Scientist: How does a small helical binder cover a patch of greasy side chains while also satisfying the polar and charged groups around it? That is the problem posed by this Roadblock/LAMTOR2 domain-containing protein from an unclassified Amoebophrya, where the site spans a helix and neighbouring strands.

The target sequence is: MAGGQTSDVESILKAYQTEYPTVIGYVLMNADGIPCKWDADHVSYDRAVMVSALMMDYVQNCKKSLRELIPGPESELQNVRLRTTDGVELVAISANEYTLVTMQNCTGMPWDFGEQEGGGGGAAPAEGGGS

The starting binder is: GPEEEAEAFIEAVEEKLRERGADPGMIRFARRALRAILRSEDEDDMELHLWLFYALFRIMGAPMPFSREEMRRVIRELRRRRRQ

Here is the predicted structure of the unmutated complex.
Amino acid sequence: MAGGQTSDVESILKAYQTEYPTVIGYVLMNADGIPCKWDADHVSYDRAVMVSALMMDYVQNCKKSLRELIPGPESELQNVRLRTTDGVELVAISANEYTLVTMQNCTGMPWDFGEQEGGGGGAAPAEGGGS
Amino acid sequence: GPEEEAEAFIEAVEEKLRERGADPGMIRFARRALRAILRSEDEDDMELHLWLFYALFRIMGAPMPFSREEMRRVIRELRRRRRQ
């Protein structure tokens, strides 16, 4: 049976990647931390499972900590953002039944990855010609 | 017809986003995503599609053009009329 009906979630995520090519991966998981959809071209199933388990646990701990640090109904966690030394940003947003994790290349593309013109890491020596 | 009504709704969303200063990429994303949502034959997936739509707007820091309840209501009505 063609599973094209479930591809609407993939269509939405792919449309997002099309408009924001810095998004280099994603994992969507259910409330139990089980991956439902992931960017299979760039994220293996084993990696999707690991991302899901670790990020779900991290998000839950962040919610708990935030309630203690900033009590009140106006201080609910919206999302969490983690940036690695490799310049990748993991953004997780969790609500009710789902958690979405996106992986973004936030280096500003300083080395012309894929021939895009980034404002990137070589800018200092070439600012106005004189970065 | 229902296709024209779906497109009119998408245009209203795009205009609201434009009024709120959304970048062009977010507007194009919204158009493509809503087309997929409105043309889906599977009513059971609507809540997941809406959740995902809002989640991506939140990741980008963009305000939604309409409330989730209004979006749900319009999408349900448009899907229902398409089936008639």

Colleague: The structures and every effect on binding come from a predictive model, not from laboratory measurement. Each variant is compared with the baseline, the best design so far.

Scientist: What does I59V do, in the binder's third helix?

Colleague: Predicted affinity is far lower. I59 rests against the target's V91, I93 and L100, and its backbone hydrogen bonds to R81. The variant has no reliable pose, so contacts cannot explain why losing a methyl group costs so much here.

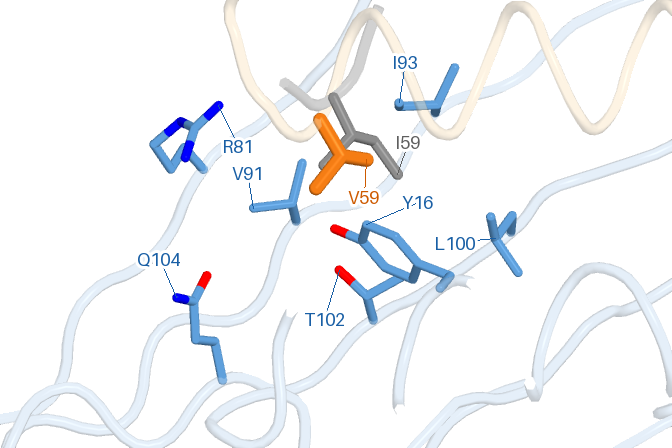
I59V beside target V91, I93 and L100, with the old side chain gray, the new one orange and target residues blue. Only one of the repeated predictions is pictured each time, with dashes for its possible hydrogen bonds; the text goes by what most predictions agree on, which may be fewer bonds.

Scientist: And H49Q/R58E, in the same helix?

Colleague: That variant scores far above the start and becomes the baseline. Q49 keeps the histidine's contact with target I12 but leaves D8, while E58 lies against Q78 and I93 as arginine did. Reversing a positive charge near the target's R81 may help, but neither replacement can take sole credit.

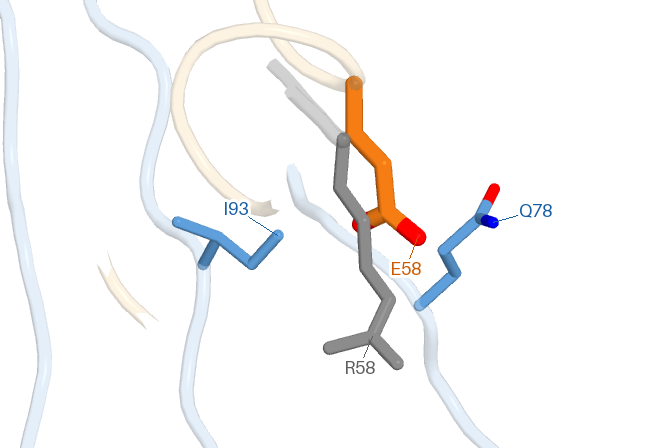
R58E with target Q78 and I93.

Scientist: What about I37W, in the second helix?

Colleague: It is expected to be a much weaker binder. Isoleucine touches target I12, whereas tryptophan finds no stable partner, and the binder's M26 also loses its packing against Y20. The large ring probably fits poorly here.

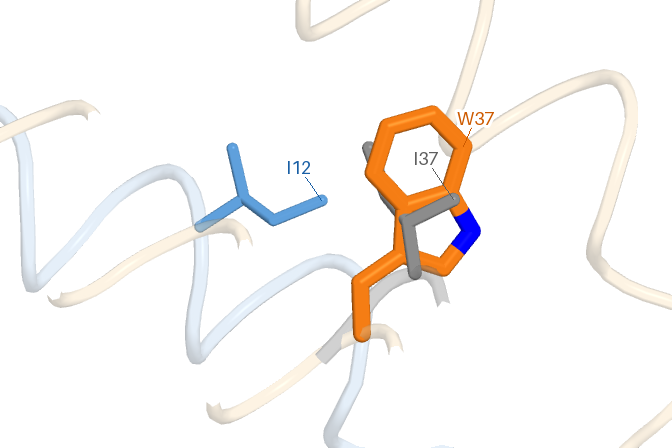
I37W with target I12.

Scientist: And its neighbour, with A36V?

Colleague: Predicted affinity increases, and V36 joins the baseline. Alanine only grazes the target's D8 and S11. Valine settles against both and reaches I12, apparently filling a small gap beside the target helix.

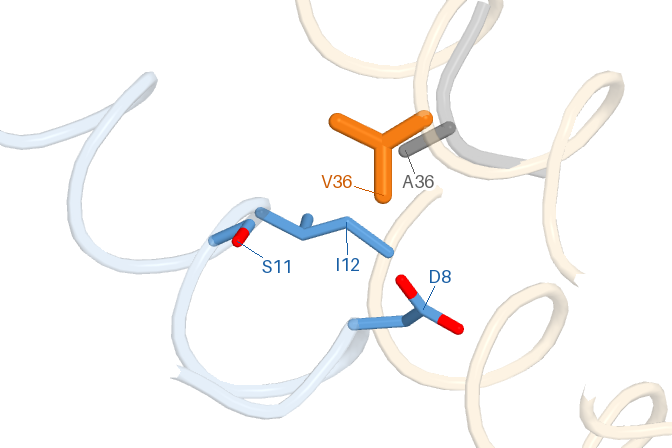
A36V with target D8, S11 and I12.

Scientist: How does Q49L/E58Y fare?

Colleague: It scores below the baseline. L49 adds target D8 and V9 to its I12 contact, but Y58 lacks the hydrogen bond that E58 now makes to Q78. The binder's M26 and F29 also lose packing against Y20 and E19, respectively. These losses may outweigh the added surface.

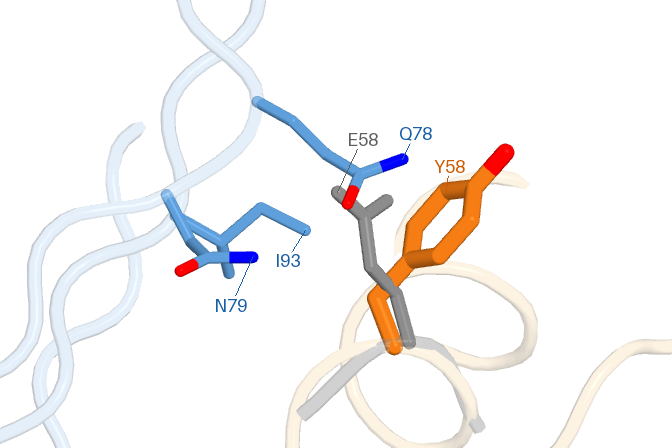
E58Y with target Q78, N79 and I93.

Scientist: What happens with F29E, in the second helix?

Colleague: Predicted affinity decreases sharply, and the model cannot place the binder with confidence. F29 covers the target's I12, A15, Y16 and E19. Glutamate would put a charge on a largely nonpolar surface next to another acid, a plausible reason for the drop.

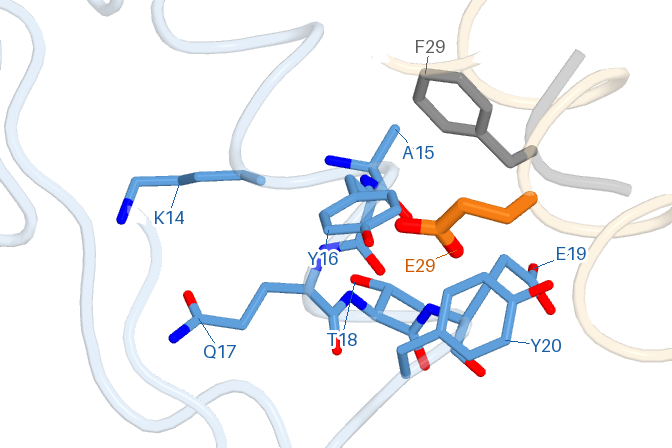
F29E laid onto the earlier design's pose, with target A15, Y16 and E19.

Scientist: What does I59V do on the present baseline?

Colleague: Predicted affinity is essentially unchanged, so the baseline stays. Valine retains the backbone hydrogen bond to target R81 and the contacts with V91 and I93, and adds T102. The same replacement was very costly at the start, so its effect seems to depend on the surrounding interface.

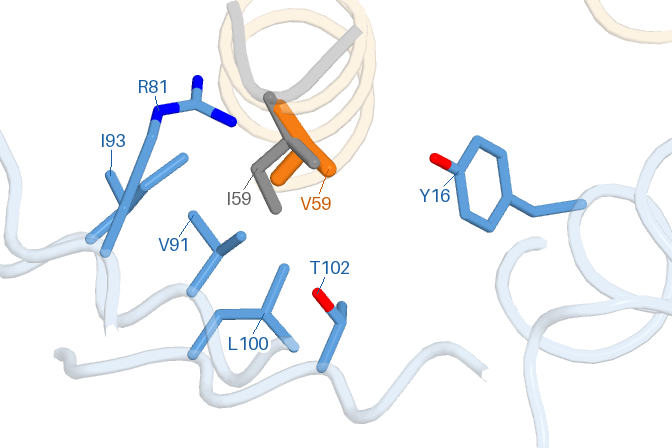
I59V with target R81, V91, I93 and T102.

Scientist: And L48V/L52K, in the third helix?

Colleague: The variant scores far below the baseline and has no dependable pose. L48 ordinarily meets target V9, L28 and Y98, while L52 nestles among V9, I12, L13 and L100. Burying a lysine there is the likelier problem, though shortening residue 48 could contribute.

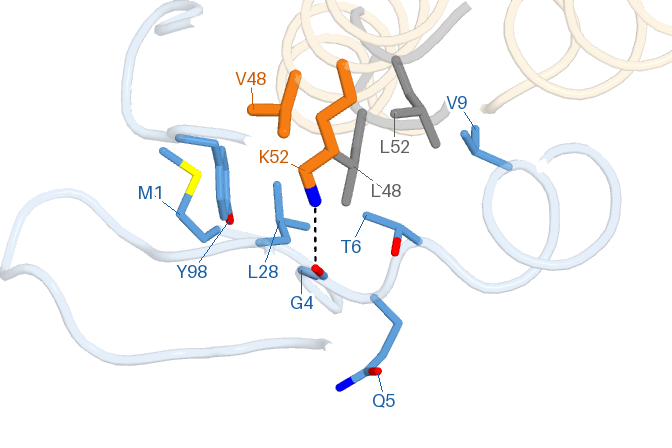
L48V/L52K with target V9, L28 and Y98 among the residues drawn.

Scientist: What about W51V, between those positions?

Colleague: A weaker binder is expected. The tryptophan spreads across target L28, I93, A95, Y98, T99 and L100, while valine reaches only A95 and N96. The binder's L52 picks up L28, but it and A33 lose I12, and M26 loses packing with Y20. Valine seems too small to replace the ring.

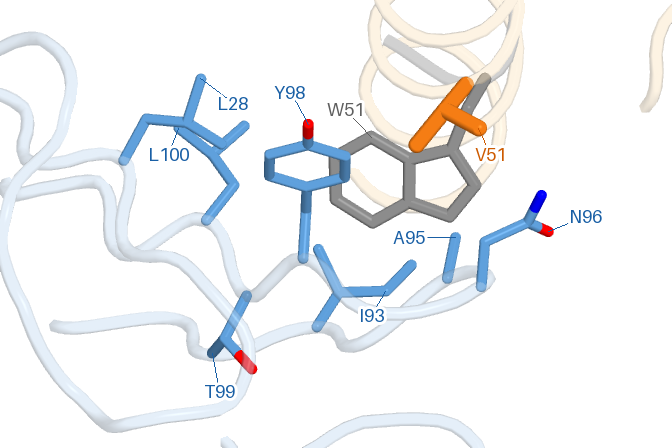
W51V with target L28, I93, A95, N96, Y98 and L100.

Scientist: How about D23H/R32Y, in a loop and the second helix?

Colleague: Predicted affinity is lower. D23 hydrogen bonds to target Y20, which histidine merely brushes. Y32 keeps the arginine's contact with A15 and adds S11, but the binder's F29 loses E19. The missing hydrogen bond could matter, as could removing a positive charge near E19; the two are not separated.

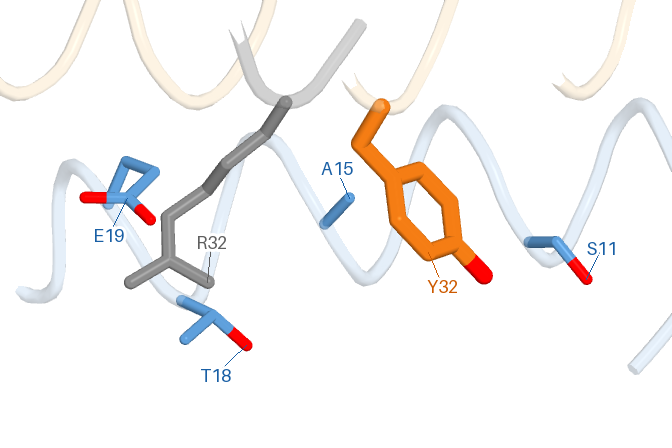
R32Y with target S11, A15, T18 and E19.

Scientist: And L52R by itself?

Colleague: Predicted affinity decreases steeply, and the binder adopts a different pose. Leucine sits among target V9, I12, L13 and L100. Arginine instead lies by V91, I93 and L100 and hydrogen bonds to T102, with its charge close to the similarly positive R81. As with lysine, the original nonpolar pocket appears to reject a charge.

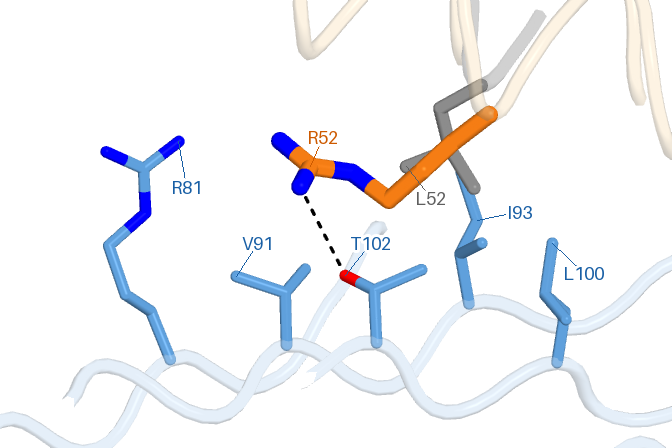
L52R with target R81, V91, I93, L100 and T102, the old binder laid onto the new pose.

Scientist: What does E58Y do alone?

Colleague: It is expected to be a far weaker binder. Yet tyrosine keeps the contacts with target Q78 and I93, and hydrogen bonds to both Q78 and N79, so local contacts do not explain this. Elsewhere, the binder's F29 loses E19 and S40 loses its hydrogen bond to D8. The negative charge may matter, and L49 may have softened its loss in the earlier pair.

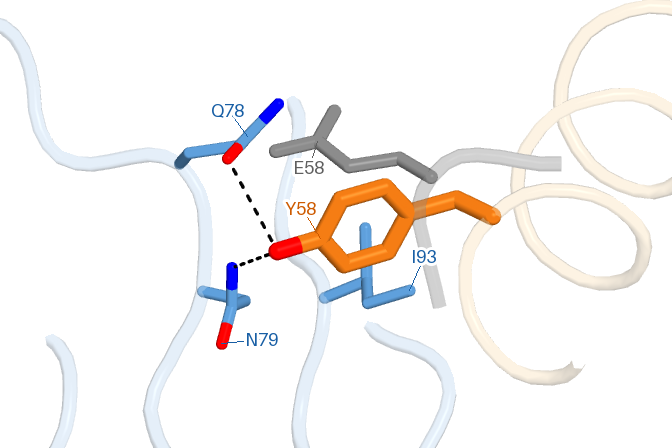
E58Y with target Q78, N79 and I93.

Scientist: And W51I?

Colleague: This scores below the baseline. Like valine, isoleucine reaches only target A95 and N96, and the binder's L52 again trades I12 for L28. Being hydrophobic is apparently not enough at a position where tryptophan covers so much surface.

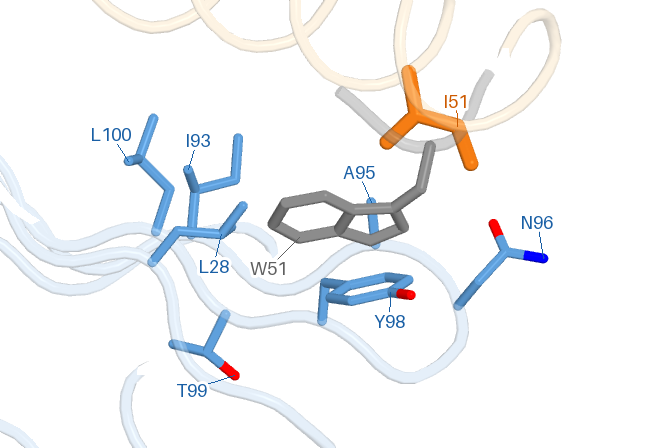
W51I with target L28, I93, A95, N96, Y98 and L100.

Scientist: What about I59V/M60N?

Colleague: Predicted affinity is higher, and both replacements enter the baseline. Methionine leans on target Y16 and Y20; asparagine gives up Y20 but hydrogen bonds to Y16. V59 exchanges V91 for T102 and keeps its backbone bond to R81. The binder's M26 gains Y16, while F29 loses E19. Since I59V alone was neutral on the same baseline, N60 probably supplies the gain, though it may need the valine.

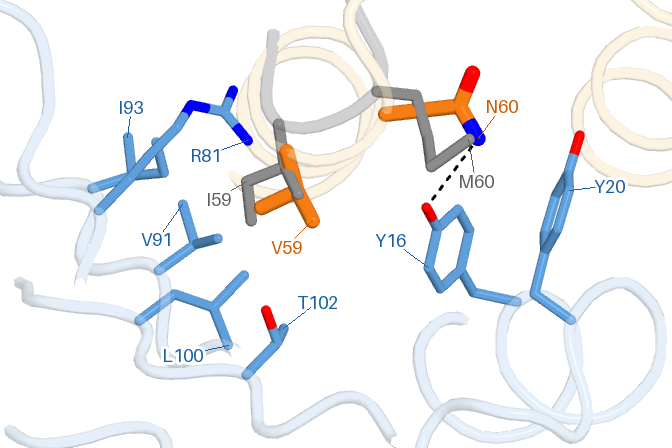
I59V/M60N with target Y16, Y20, R81, V91, I93 and T102.

Scientist: How does L48Y/L56Q compare?

Colleague: Predicted affinity decreases. Y48 adds target L28 to the V9 and Y98 contacts, but Q56 holds only Y16, where leucine also reached L100. The binder's L52 loses I12 and L100, and E58 its hydrogen bond to Q78. A polar residue at 56 may loosen the nonpolar centre, although the tyrosine could share responsibility.

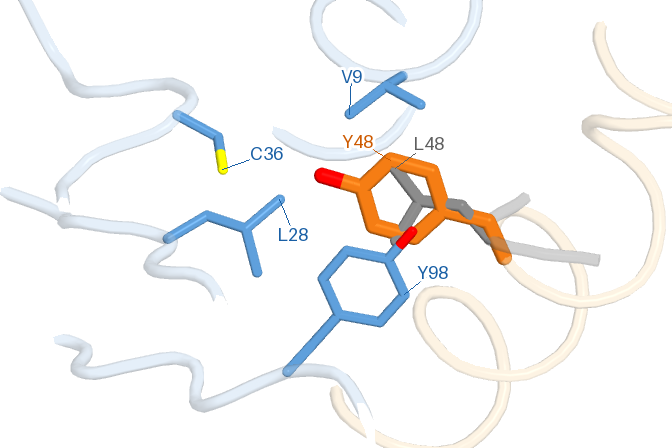
L48Y with target V9, L28 and Y98.

Scientist: And G25Y/E58I, across the two helices?

Colleague: It scores far below the baseline, in a different pose. G25 only skims target E19 and Y20, while Y25 ends up against A95 and N96, hydrogen bonding to the N96 backbone. E58 hydrogen bonds to Q78 and N79, and through its backbone to R81; I58 instead lands on D8, V9 and I12. Either losing that polar network or adding bulk at 25 could drive the rearrangement.

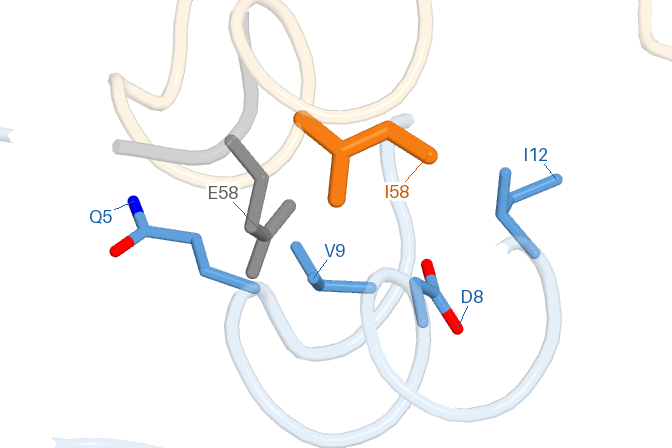
E58I with target Q5, D8, V9 and I12, the old binder laid onto the new pose.

Scientist: Which design is best overall?

Colleague: The one carrying A36V/H49Q/R58E/I59V/M60N. It has a confidently modelled interface and far higher predicted affinity than the start.

Its sequence is: GPEEEAEAFIEAVEEKLRERGADPGMIRFARRALRVILRSEDEDDMELQLWLFYALFEVNGAPMPFSREEMRRVIRELRRRRRQ

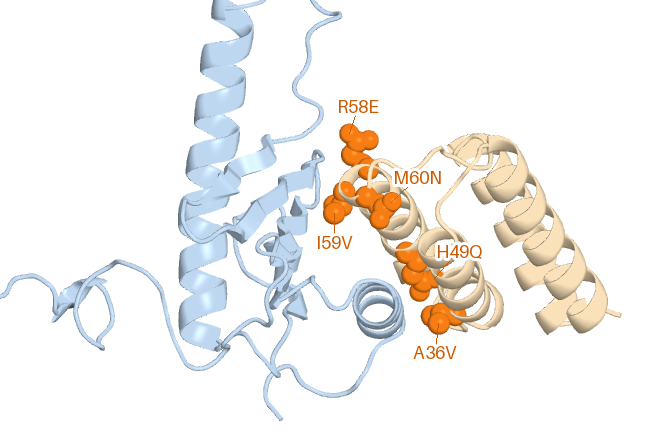
The final complex, with the target pale blue, the binder pale orange and side chains that differ from the start as orange spheres.

Scientist: So what does this target want from a binder?

Colleague: The predictions favor a nonpolar centre with well-placed polar partners around it. Against the target helix, that means aromatic F29, compact V36 and I37 around target I12. L52 bridges the helix and strand L100, flanked by L48 and L56, while the broad ring of W51 covers the strands and the Y98 loop.

At the edge, they favor glutamate at binder position 58 near target Q78, N79 and R81, introduced together with Q49, and asparagine at 60 bonding to Y16, alongside V59. The best design also keeps D23 against target Y20, S40 against D8, and R28 and R32 in salt bridges with E19, though none was varied alone.

They argue against charges at binder positions 29 and 52, smaller aliphatic residues at 51, tryptophan at 37 and tyrosine at 58. Shortening residue 59 calls for care, because its predicted effect depends on the rest of the design.